A surface that mixes greasy side chains with charged and polar ones poses a chemical problem: a binder must cover the first kind without stranding the second away from water. The target ORF139 offers such a site, built mostly from helices and loops. Every structure and binding outcome here is predicted, not measured.

The target sequence is: MERLDRDKALEILNKTSIVLQNQEDFNVSEVRDVYGAKCVTIGYDTEDYFLIYDNNKLTLNSKPNDSGFDNTVTVNSFEDILNTIGEED

The starting antibody Fv is: VH: QVQLVQSGAEVKKPGASVKVSCKASGYNFTSDYMHWVRQAPGQGLEWIGKINPEDDKTHFNQKFEDRATLTVDRSTSTVYMELSSLRSEDTAVYYCAKELDMALAYWGQGTTVTVSS VL: DIQMTQSPSSLSASVGDRVTITCRTSGNRIIRLAWYQQKPGKAPKLLIYNIKNLADAVPSRFSGSGSGTDYTLTISSLQPEDFATYYCQHNSLKSSTFGGGTKVEIK

Computed backbone of the complex, before any changes:
Amino acid sequence: MERLDRDKALEILNKTSIVLQNQEDFNVSEVRDVYGAKCVTIGYDTEDYFLIYDNNKLTLNSKPNDSGFDNTVTVNSFEDILNTIGEED
Amino acid sequence: QVQLVQSGAEVKKPGASVKVSCKASGYNFTSDYMHWVRQAPGQGLEWIGKINPEDDKTHFNQKFEDRATLTVDRSTSTVYMELSSLRSEDTAVYYCAKELDMALAYWGQGTTVTVSS
Amino acid sequence: DIQMTQSPSSLSASVGDRVTITCRTSGNRIIRLAWYQQKPGKAPKLLIYNIKNLADAVPSRFSGSGSGTDYTLTISSLQPEDFATYYCQHNSLKSSTFGGGTKVEIK
Repeated sequence: MERLDRDKALEILNKTSIVLQNQEDFNVSEVRDVYGAKCVTIGYDTEDYFLIYDNNKLTLNSKPNDSGFDNTVTVNSFEDILNTIGEED
Repeated sequence: QVQLVQSGAEVKKPGASVKVSCKASGYNFTSDYMHWVRQAPGQGLEWIGKINPEDDKTHFNQKFEDRATLTVDRSTSTVYMELSSLRSEDTAVYYCAKELDMALAYWGQGTTVTVSS
Repeated sequence: DIQMTQSPSSLSASVGDRVTITCRTSGNRIIRLAWYQQKPGKAPKLLIYNIKNLADAVPSRFSGSGSGTDYTLTISSLQPEDFATYYCQHNSLKSSTFGGGTKVEIK
């Protein structure tokens, strides 16, 4: 089980919100508290992503269902997020 | 306060190598990449490469990939850039720069490297 | 493979003029573009990060804009201390590229 320090996780959440808010194709929230977890929502193309810090893990979640998400990826850096949602050269 | 202090000027012969140091202070040394950028006399900025001090992951401008080496000494918070097989066209000021929010927010003072016969 | 084209390579302007410098880039869908100012004998100084965010202590007469392939740095009213060379930079996850630079000179 991979654990991520809270200060590092908040740094990643804030960086994601700041960097993506200026991109033409994205709708990005500020960091919010949702039921005791820290969250950034990312609207991109026809997909919504939910970057969530809870239980000492940072996850990028998509395709919500009745009980959670169909897709969940553990991430440890802003680079992991970009590699998941964006194409790089 | 973030500070990047580079080693002093170097004079080298063609074919030699040079190793420039960049000592960092005032922040968590292992957060975000350290970049190296050079500028030949009268010319623009040219990106050499970057290193993540946390895991030693490196990326290079393809032009330098065969000649440049980036290393980290975590005990001294120092990044090193080594350039081998020097030529006169490698004469430049070499900068280290710290990445913050995907931009180069803090720069070292520069190290002049002169390659002459 | 990222292409960066900065224009013009130089310009002459007077104090009070509006100055616009352009950078054209290709490649990644998420563009991380910054602008730097450099004066002779000095290290570059960050002005703008992430396309339009003003760096700390940078005067509000500097602004950045753009999307897609076209990006601009604007100086709304040129001041004596703004005569310098300006560079754009596209910073990707695996590489970085600087524009060729724009020298802003006093007319």

Residues marked HC or LC belong to the binder's heavy or light chain, and all others to the target. Numbering is sequential along each chain. Each variant is compared with the parent sequence, the best design up to that point.

Suppose tyrosine stood in place of LC Lys52: would the binder be poorer? Yes, it is predicted to be. The lysine, in CDR-L2, rests against Asn22. The variant has no reliable pose, so the cause is unclear, though a rigid ring may fit badly where a flexible chain lay.

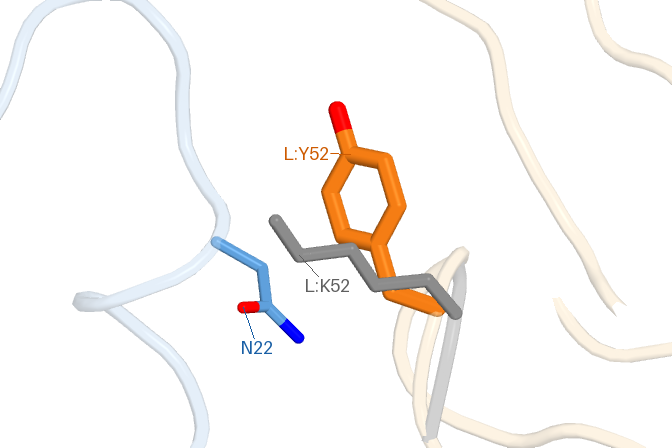
Tyrosine in place of LC Lys52 near Asn22, overlaid on the parent's pose, with the old side chain gray, the new one orange and target residues blue. Each close-up shows one of several predicted models, with close polar atoms joined by dashes; only those that persist from model to model count as bonds in the text.

Would phenylalanine in place of LC Arg32 tighten or loosen the grip? Tighten it, by prediction. The CDR-L1 arginine lies against Val19 alone, whereas the ring reaches Val19, Leu20, Phe78 and Leu82. This nonpolar cluster probably suits an aromatic better than a charge. LC Ile30 gives up Leu20, and HC Asp101 now meets Val19. The edit is carried forward.

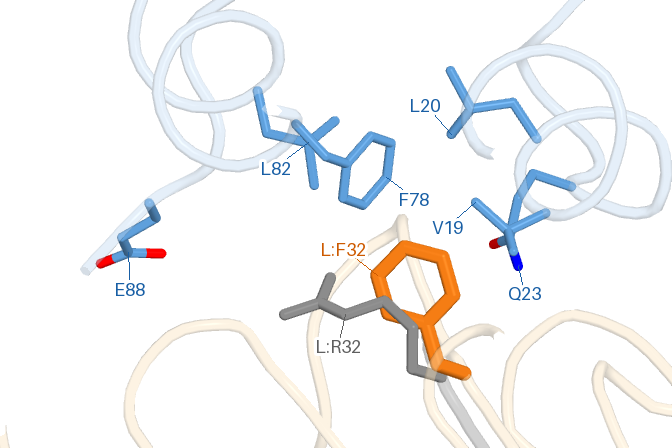
Phenylalanine in place of LC Arg32, with Val19, Leu20, Phe78 and Leu82.

Together, are tyrosine in place of HC Lys57, aspartate in place of HC Met102 and lysine in place of LC Ser92 positive, negative or null for affinity? Strongly negative, the prediction says. In the parent, HC Met102 in CDR-H3 lies against Lys15 and Phe78, HC Lys57 grazes Glu79, and LC Ser92 has no lasting contact. No dependable pose emerges. A carboxylate beside Phe78 could be costly, but the edits cannot be separated.

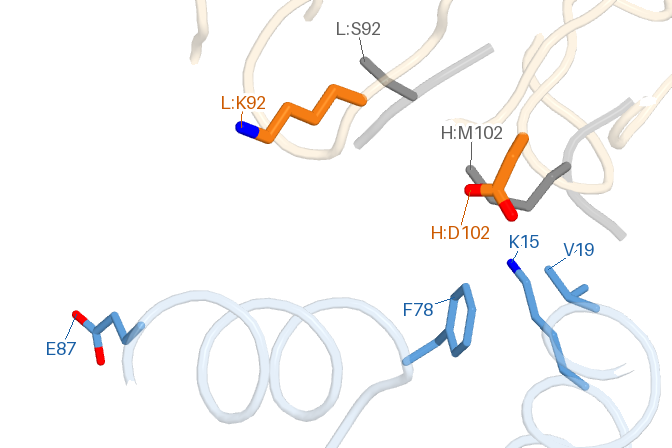
Aspartate in place of HC Met102 and lysine in place of LC Ser92, with Lys15, Val19, Phe78 and Glu87.

How does glutamine in place of LC Ile30 alter the interaction? The modelled interaction is about the same. The CDR-L1 isoleucine touches Gln23, Phe26 and Glu87, while glutamine keeps only Phe26. LC Phe32 trades Phe78 for Gln23, and HC Met102 gains Val19, shifts that may offset the loss. The parent stands.

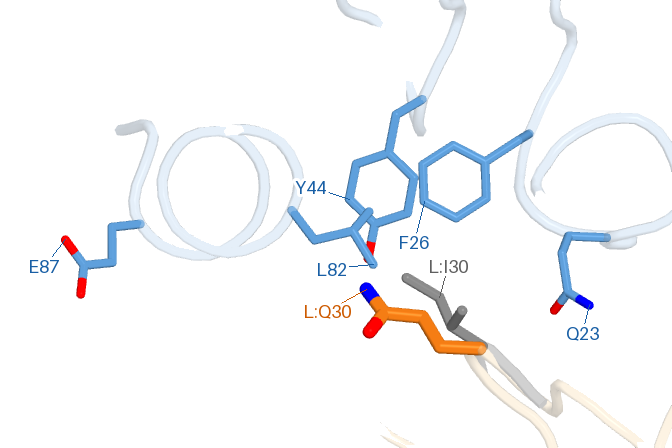
Glutamine in place of LC Ile30, with Gln23, Phe26 and Glu87.

Does aspartate in place of LC Asn53 tend to improve or spoil binding? It is predicted to improve it, and joins the parent sequence. Both side chains hydrogen-bond to Asn22 from CDR-L2, so the contacts alone do not explain the gain. A carboxylate may simply be the stronger acceptor for that amide.

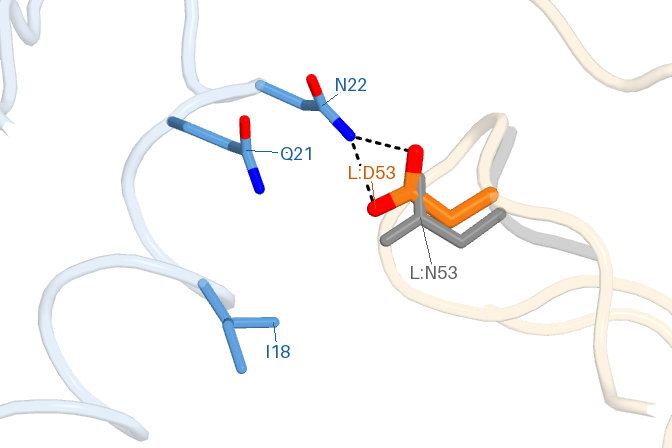
Aspartate in place of LC Asn53, with Ile18, Gln21 and Asn22.

With valine in place of both LC Ile30 and LC Phe32, and phenylalanine in place of LC Ile51, would the binder be poorer? Yes, far poorer in the prediction. The edits shrink the side chains covering Gln23, Phe26 and the nonpolar cluster, and enlarge one that only skims Asn22 and Gln23. Losing the LC Phe32 ring is a plausible cause, but with three edits and no trustworthy pose, it remains a guess.

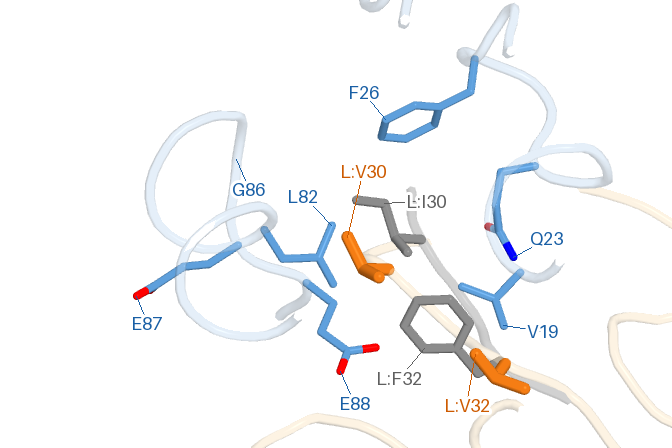
Valine in place of LC Ile30 and LC Phe32, overlaid on the parent's pose, with Val19, Gln23, Phe26 and Leu82.

Would threonine in place of LC Ser92 tighten or loosen the grip? Neither, according to the prediction. The CDR-L3 serine just brushes Asp89, and threonine holds no steady contact, so its extra methyl apparently has little to act on. The serine stays.

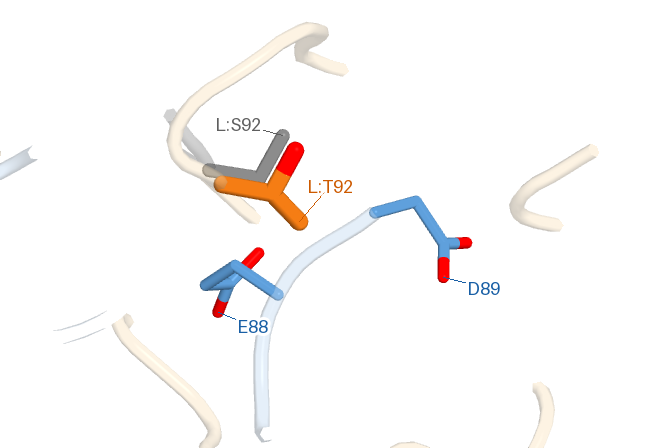
Threonine in place of LC Ser92, with Glu88 and Asp89.

How would you rate, for affinity, valine in place of LC Ile30, methionine in place of LC Ser92 and threonine in place of LC Ser95 together? Strongly negative, by prediction. Of the original three, only LC Ile30 makes substantial contact, with Gln23 and Phe26, and the variant cannot be placed with confidence. A shorter side chain there or crowding in CDR-L3 might be responsible, but neither is tested alone.

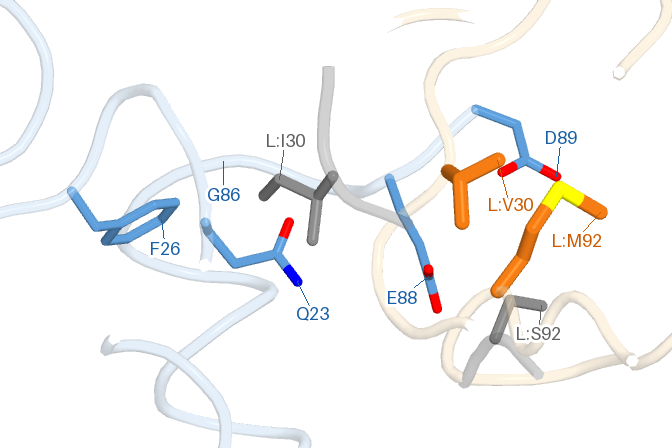
Valine in place of LC Ile30 and methionine in place of LC Ser92, overlaid on the parent's pose, with Gln23, Phe26 and Asp89.

How does tyrosine in place of HC Asp101 alter the interaction? The computed interaction is enhanced. From CDR-H3, aspartate meets only Val19, while tyrosine spreads over Lys15, Ile18 and Val19. A broad ring likely suits this helix face, where even lysine offers a hydrocarbon stem. HC Lys57 also gains a salt bridge to Glu79. The tyrosine is kept.

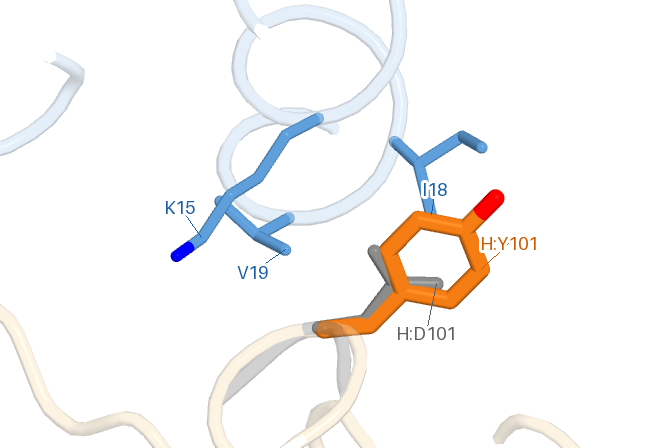
Tyrosine in place of HC Asp101, with Lys15, Ile18 and Val19.

Do phenylalanine in place of LC Ile30, lysine in place of LC Ile31 and isoleucine in place of LC Leu33 improve or spoil binding? They are predicted to improve it, and all three are carried forward. LC Phe30 adds Leu20, Leu82 and Gly86 to the existing contacts with Gln23 and Phe26. LC Lys31 keeps the backbone hydrogen bond to Gln23, and LC position 33 stays off the target. LC Phe32 gains Gln23, while LC Arg29 loses a salt bridge to Asp25. The new ring's reach is a plausible explanation, though no variant isolates it.

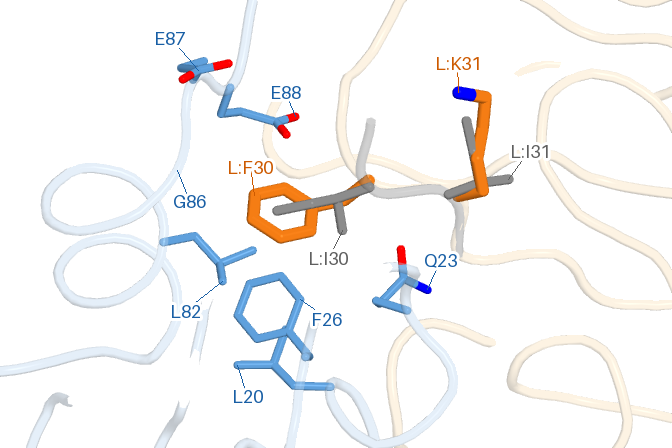
Phenylalanine in place of LC Ile30 and lysine in place of LC Ile31, with Leu20, Gln23, Phe26, Leu82 and Gly86.

Suppose serine stood in place of HC Lys57: would the binder be poorer? No, it is expected to be about as good. The CDR-H2 salt bridge to Glu79 disappears, as does a backbone hydrogen bond from HC Ser31 to Lys8. Water may compensate for the lost ion pair. The parent is unchanged.

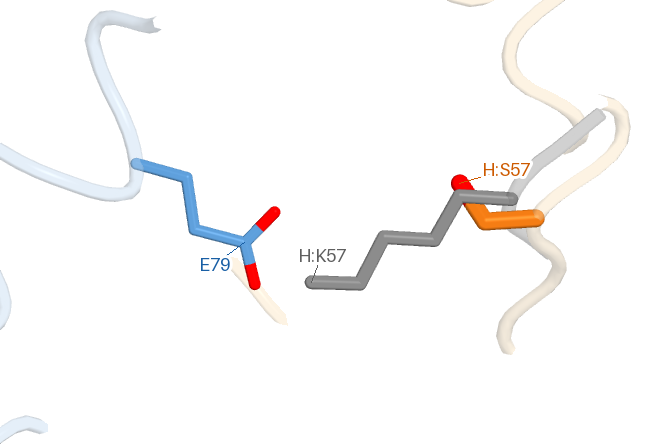
Serine in place of HC Lys57, with Glu79.

Would threonine in place of HC Glu54, histidine in place of LC Lys31 and arginine in place of LC Lys94 tighten or loosen the grip? Loosen it, the prediction suggests. Lys8 loses both its salt bridge with HC Glu54, in CDR-H2, and its bond to HC Ser31. LC His31 preserves the backbone bond to Gln23, and LC Arg94 hydrogen-bonds to the backbone of Asp89, which the lysine only grazed. The lost charge pair may outweigh that gain, but the blame cannot be assigned.

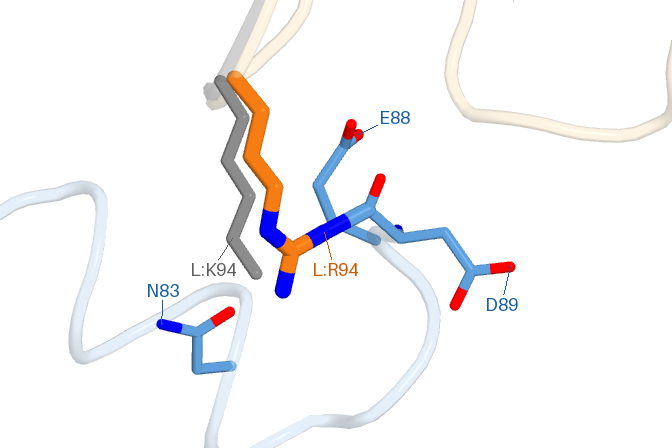
Arginine in place of LC Lys94, with Asn83, Glu88 and Asp89.

Is methionine in place of LC Leu93 positive, negative or null for predicted affinity? Null, most likely. Both CDR-L3 side chains lie against Glu79 and Leu82. Methionine gives up Phe78 and moves the remaining contact and backbone hydrogen bond from Glu88 to Asp89, apparently an even trade. Leucine remains.

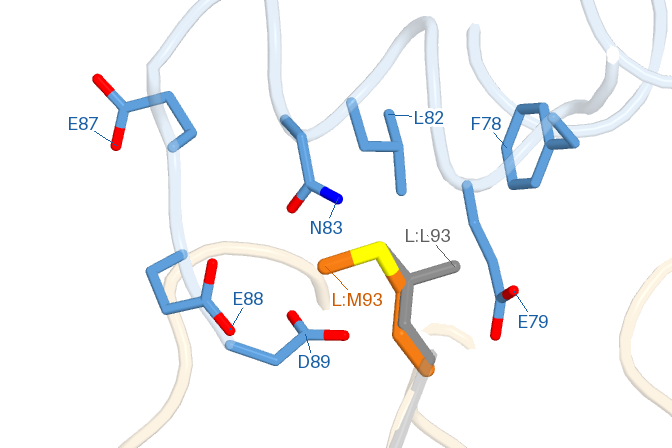
Methionine in place of LC Leu93, with Phe78, Glu79, Leu82, Glu88 and Asp89.

How does glycine in place of HC Tyr101 alter the interaction? The predicted interaction is greatly diminished. Coverage of Lys15, Ile18 and Val19 dwindles to a faint touch on Val19, and the HC Ser31 bond to Lys8 goes too. Since tyrosine also outdoes aspartate here, broad coverage appears to matter, and glycine may additionally slacken the loop.

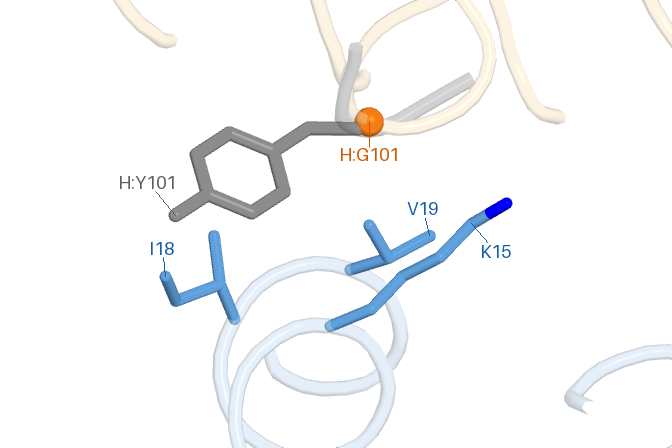
Glycine in place of HC Tyr101, with Lys15, Ile18 and Val19.

Does valine in place of LC Arg29 tend to improve or spoil binding? It tends to spoil it in the model. The CDR-L1 arginine lies against Tyr44 and hydrogen-bonds to it, whereas valine only skims Gln23, Tyr44 and Glu87. It probably lacks both the reach and the polar tip this spot calls for.

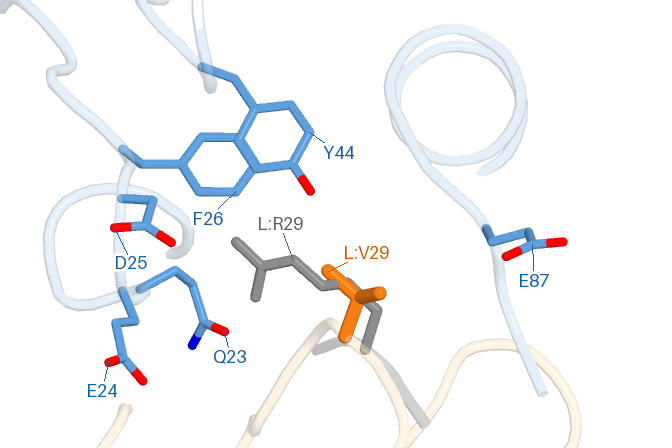
Valine in place of LC Arg29, with Gln23, Tyr44 and Glu87.

With methionine in place of LC Phe32, would the binder be poorer? Yes, by prediction. Methionine keeps Val19 but lets go of Leu20, Gln23, Phe78 and Leu82. LC Phe30 picks up Val19 and Phe78 at the expense of Phe26, while HC Tyr101 loses Val19 and LC Arg29 no longer rests on Tyr44. Being nonpolar seems insufficient here without the breadth of a ring.

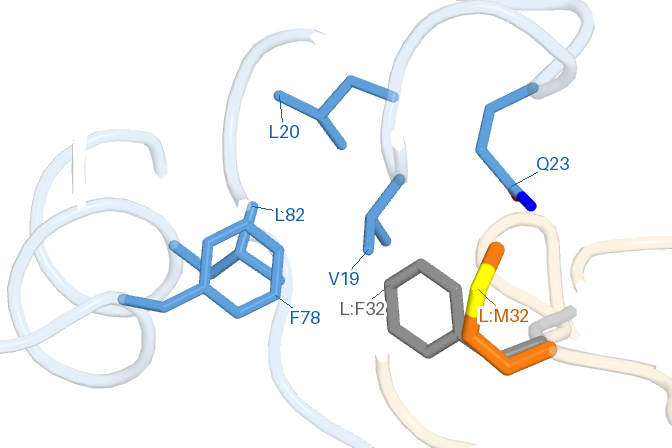
Methionine in place of LC Phe32, with Val19, Leu20, Gln23, Phe78 and Leu82.

Would tyrosine in place of LC Phe30 tighten or loosen the modelled grip? Neither, likely. Tyrosine keeps Phe26 and Leu82, loses Leu20 and Gln23, touches Glu88 and hydrogen-bonds to the backbone of Gly86. The polar gain seems to balance the lost packing, and phenylalanine stays.

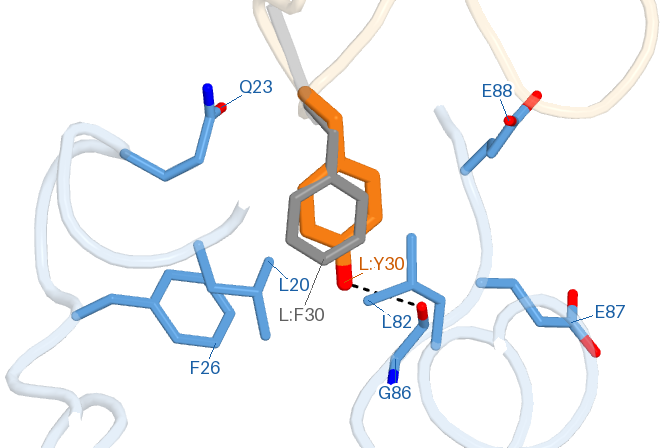
Tyrosine in place of LC Phe30, with Leu20, Gln23, Phe26, Leu82, Gly86 and Glu88.

The best design overall carries HC Tyr101 with LC Phe30, Lys31, Phe32, Ile33 and Asp53. It is predicted to bind far better than the start, with a confidently modelled interface.

Its sequence is: VH: QVQLVQSGAEVKKPGASVKVSCKASGYNFTSDYMHWVRQAPGQGLEWIGKINPEDDKTHFNQKFEDRATLTVDRSTSTVYMELSSLRSEDTAVYYCAKELYMALAYWGQGTTVTVSS VL: DIQMTQSPSSLSASVGDRVTITCRTSGNRFKFIAWYQQKPGKAPKLLIYNIKDLADAVPSRFSGSGSGTDYTLTISSLQPEDFATYYCQHNSLKSSTFGGGTKVEIK

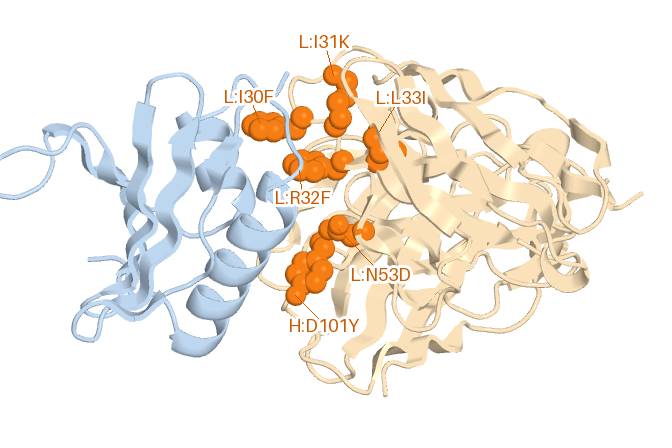
The whole final complex, with the target pale blue, the binder pale orange and side chains that differ from the start as orange spheres.

What does this target want from a binder? The predictions favor aromatic rings over its nonpolar surface: phenylalanine at LC position 32 for Val19, Leu20, Phe78 and Leu82, and tyrosine at HC position 101 for Lys15, Ile18 and Val19. With less certainty, they favor either ring at LC position 30, beside Phe26 and Leu82. HC Met102 and leucine or methionine at LC position 93 complete the cover.

Around that core, they favor arginine at LC position 29 for Tyr44, and lysine and aspartate at LC positions 52 and 53 for Asn22. HC Asp32 and HC Glu99 pair with Lys15, and HC Glu54 with Lys8, though none is tested alone. The HC Lys57 salt bridge appears dispensable.

The predictions argue against smaller or charged side chains at LC position 32 and HC position 101, valine at LC position 29 and tyrosine at LC position 52. Aspartate at HC position 102 and valine at LC position 30 also warrant caution, although they fare badly only in combination with other edits.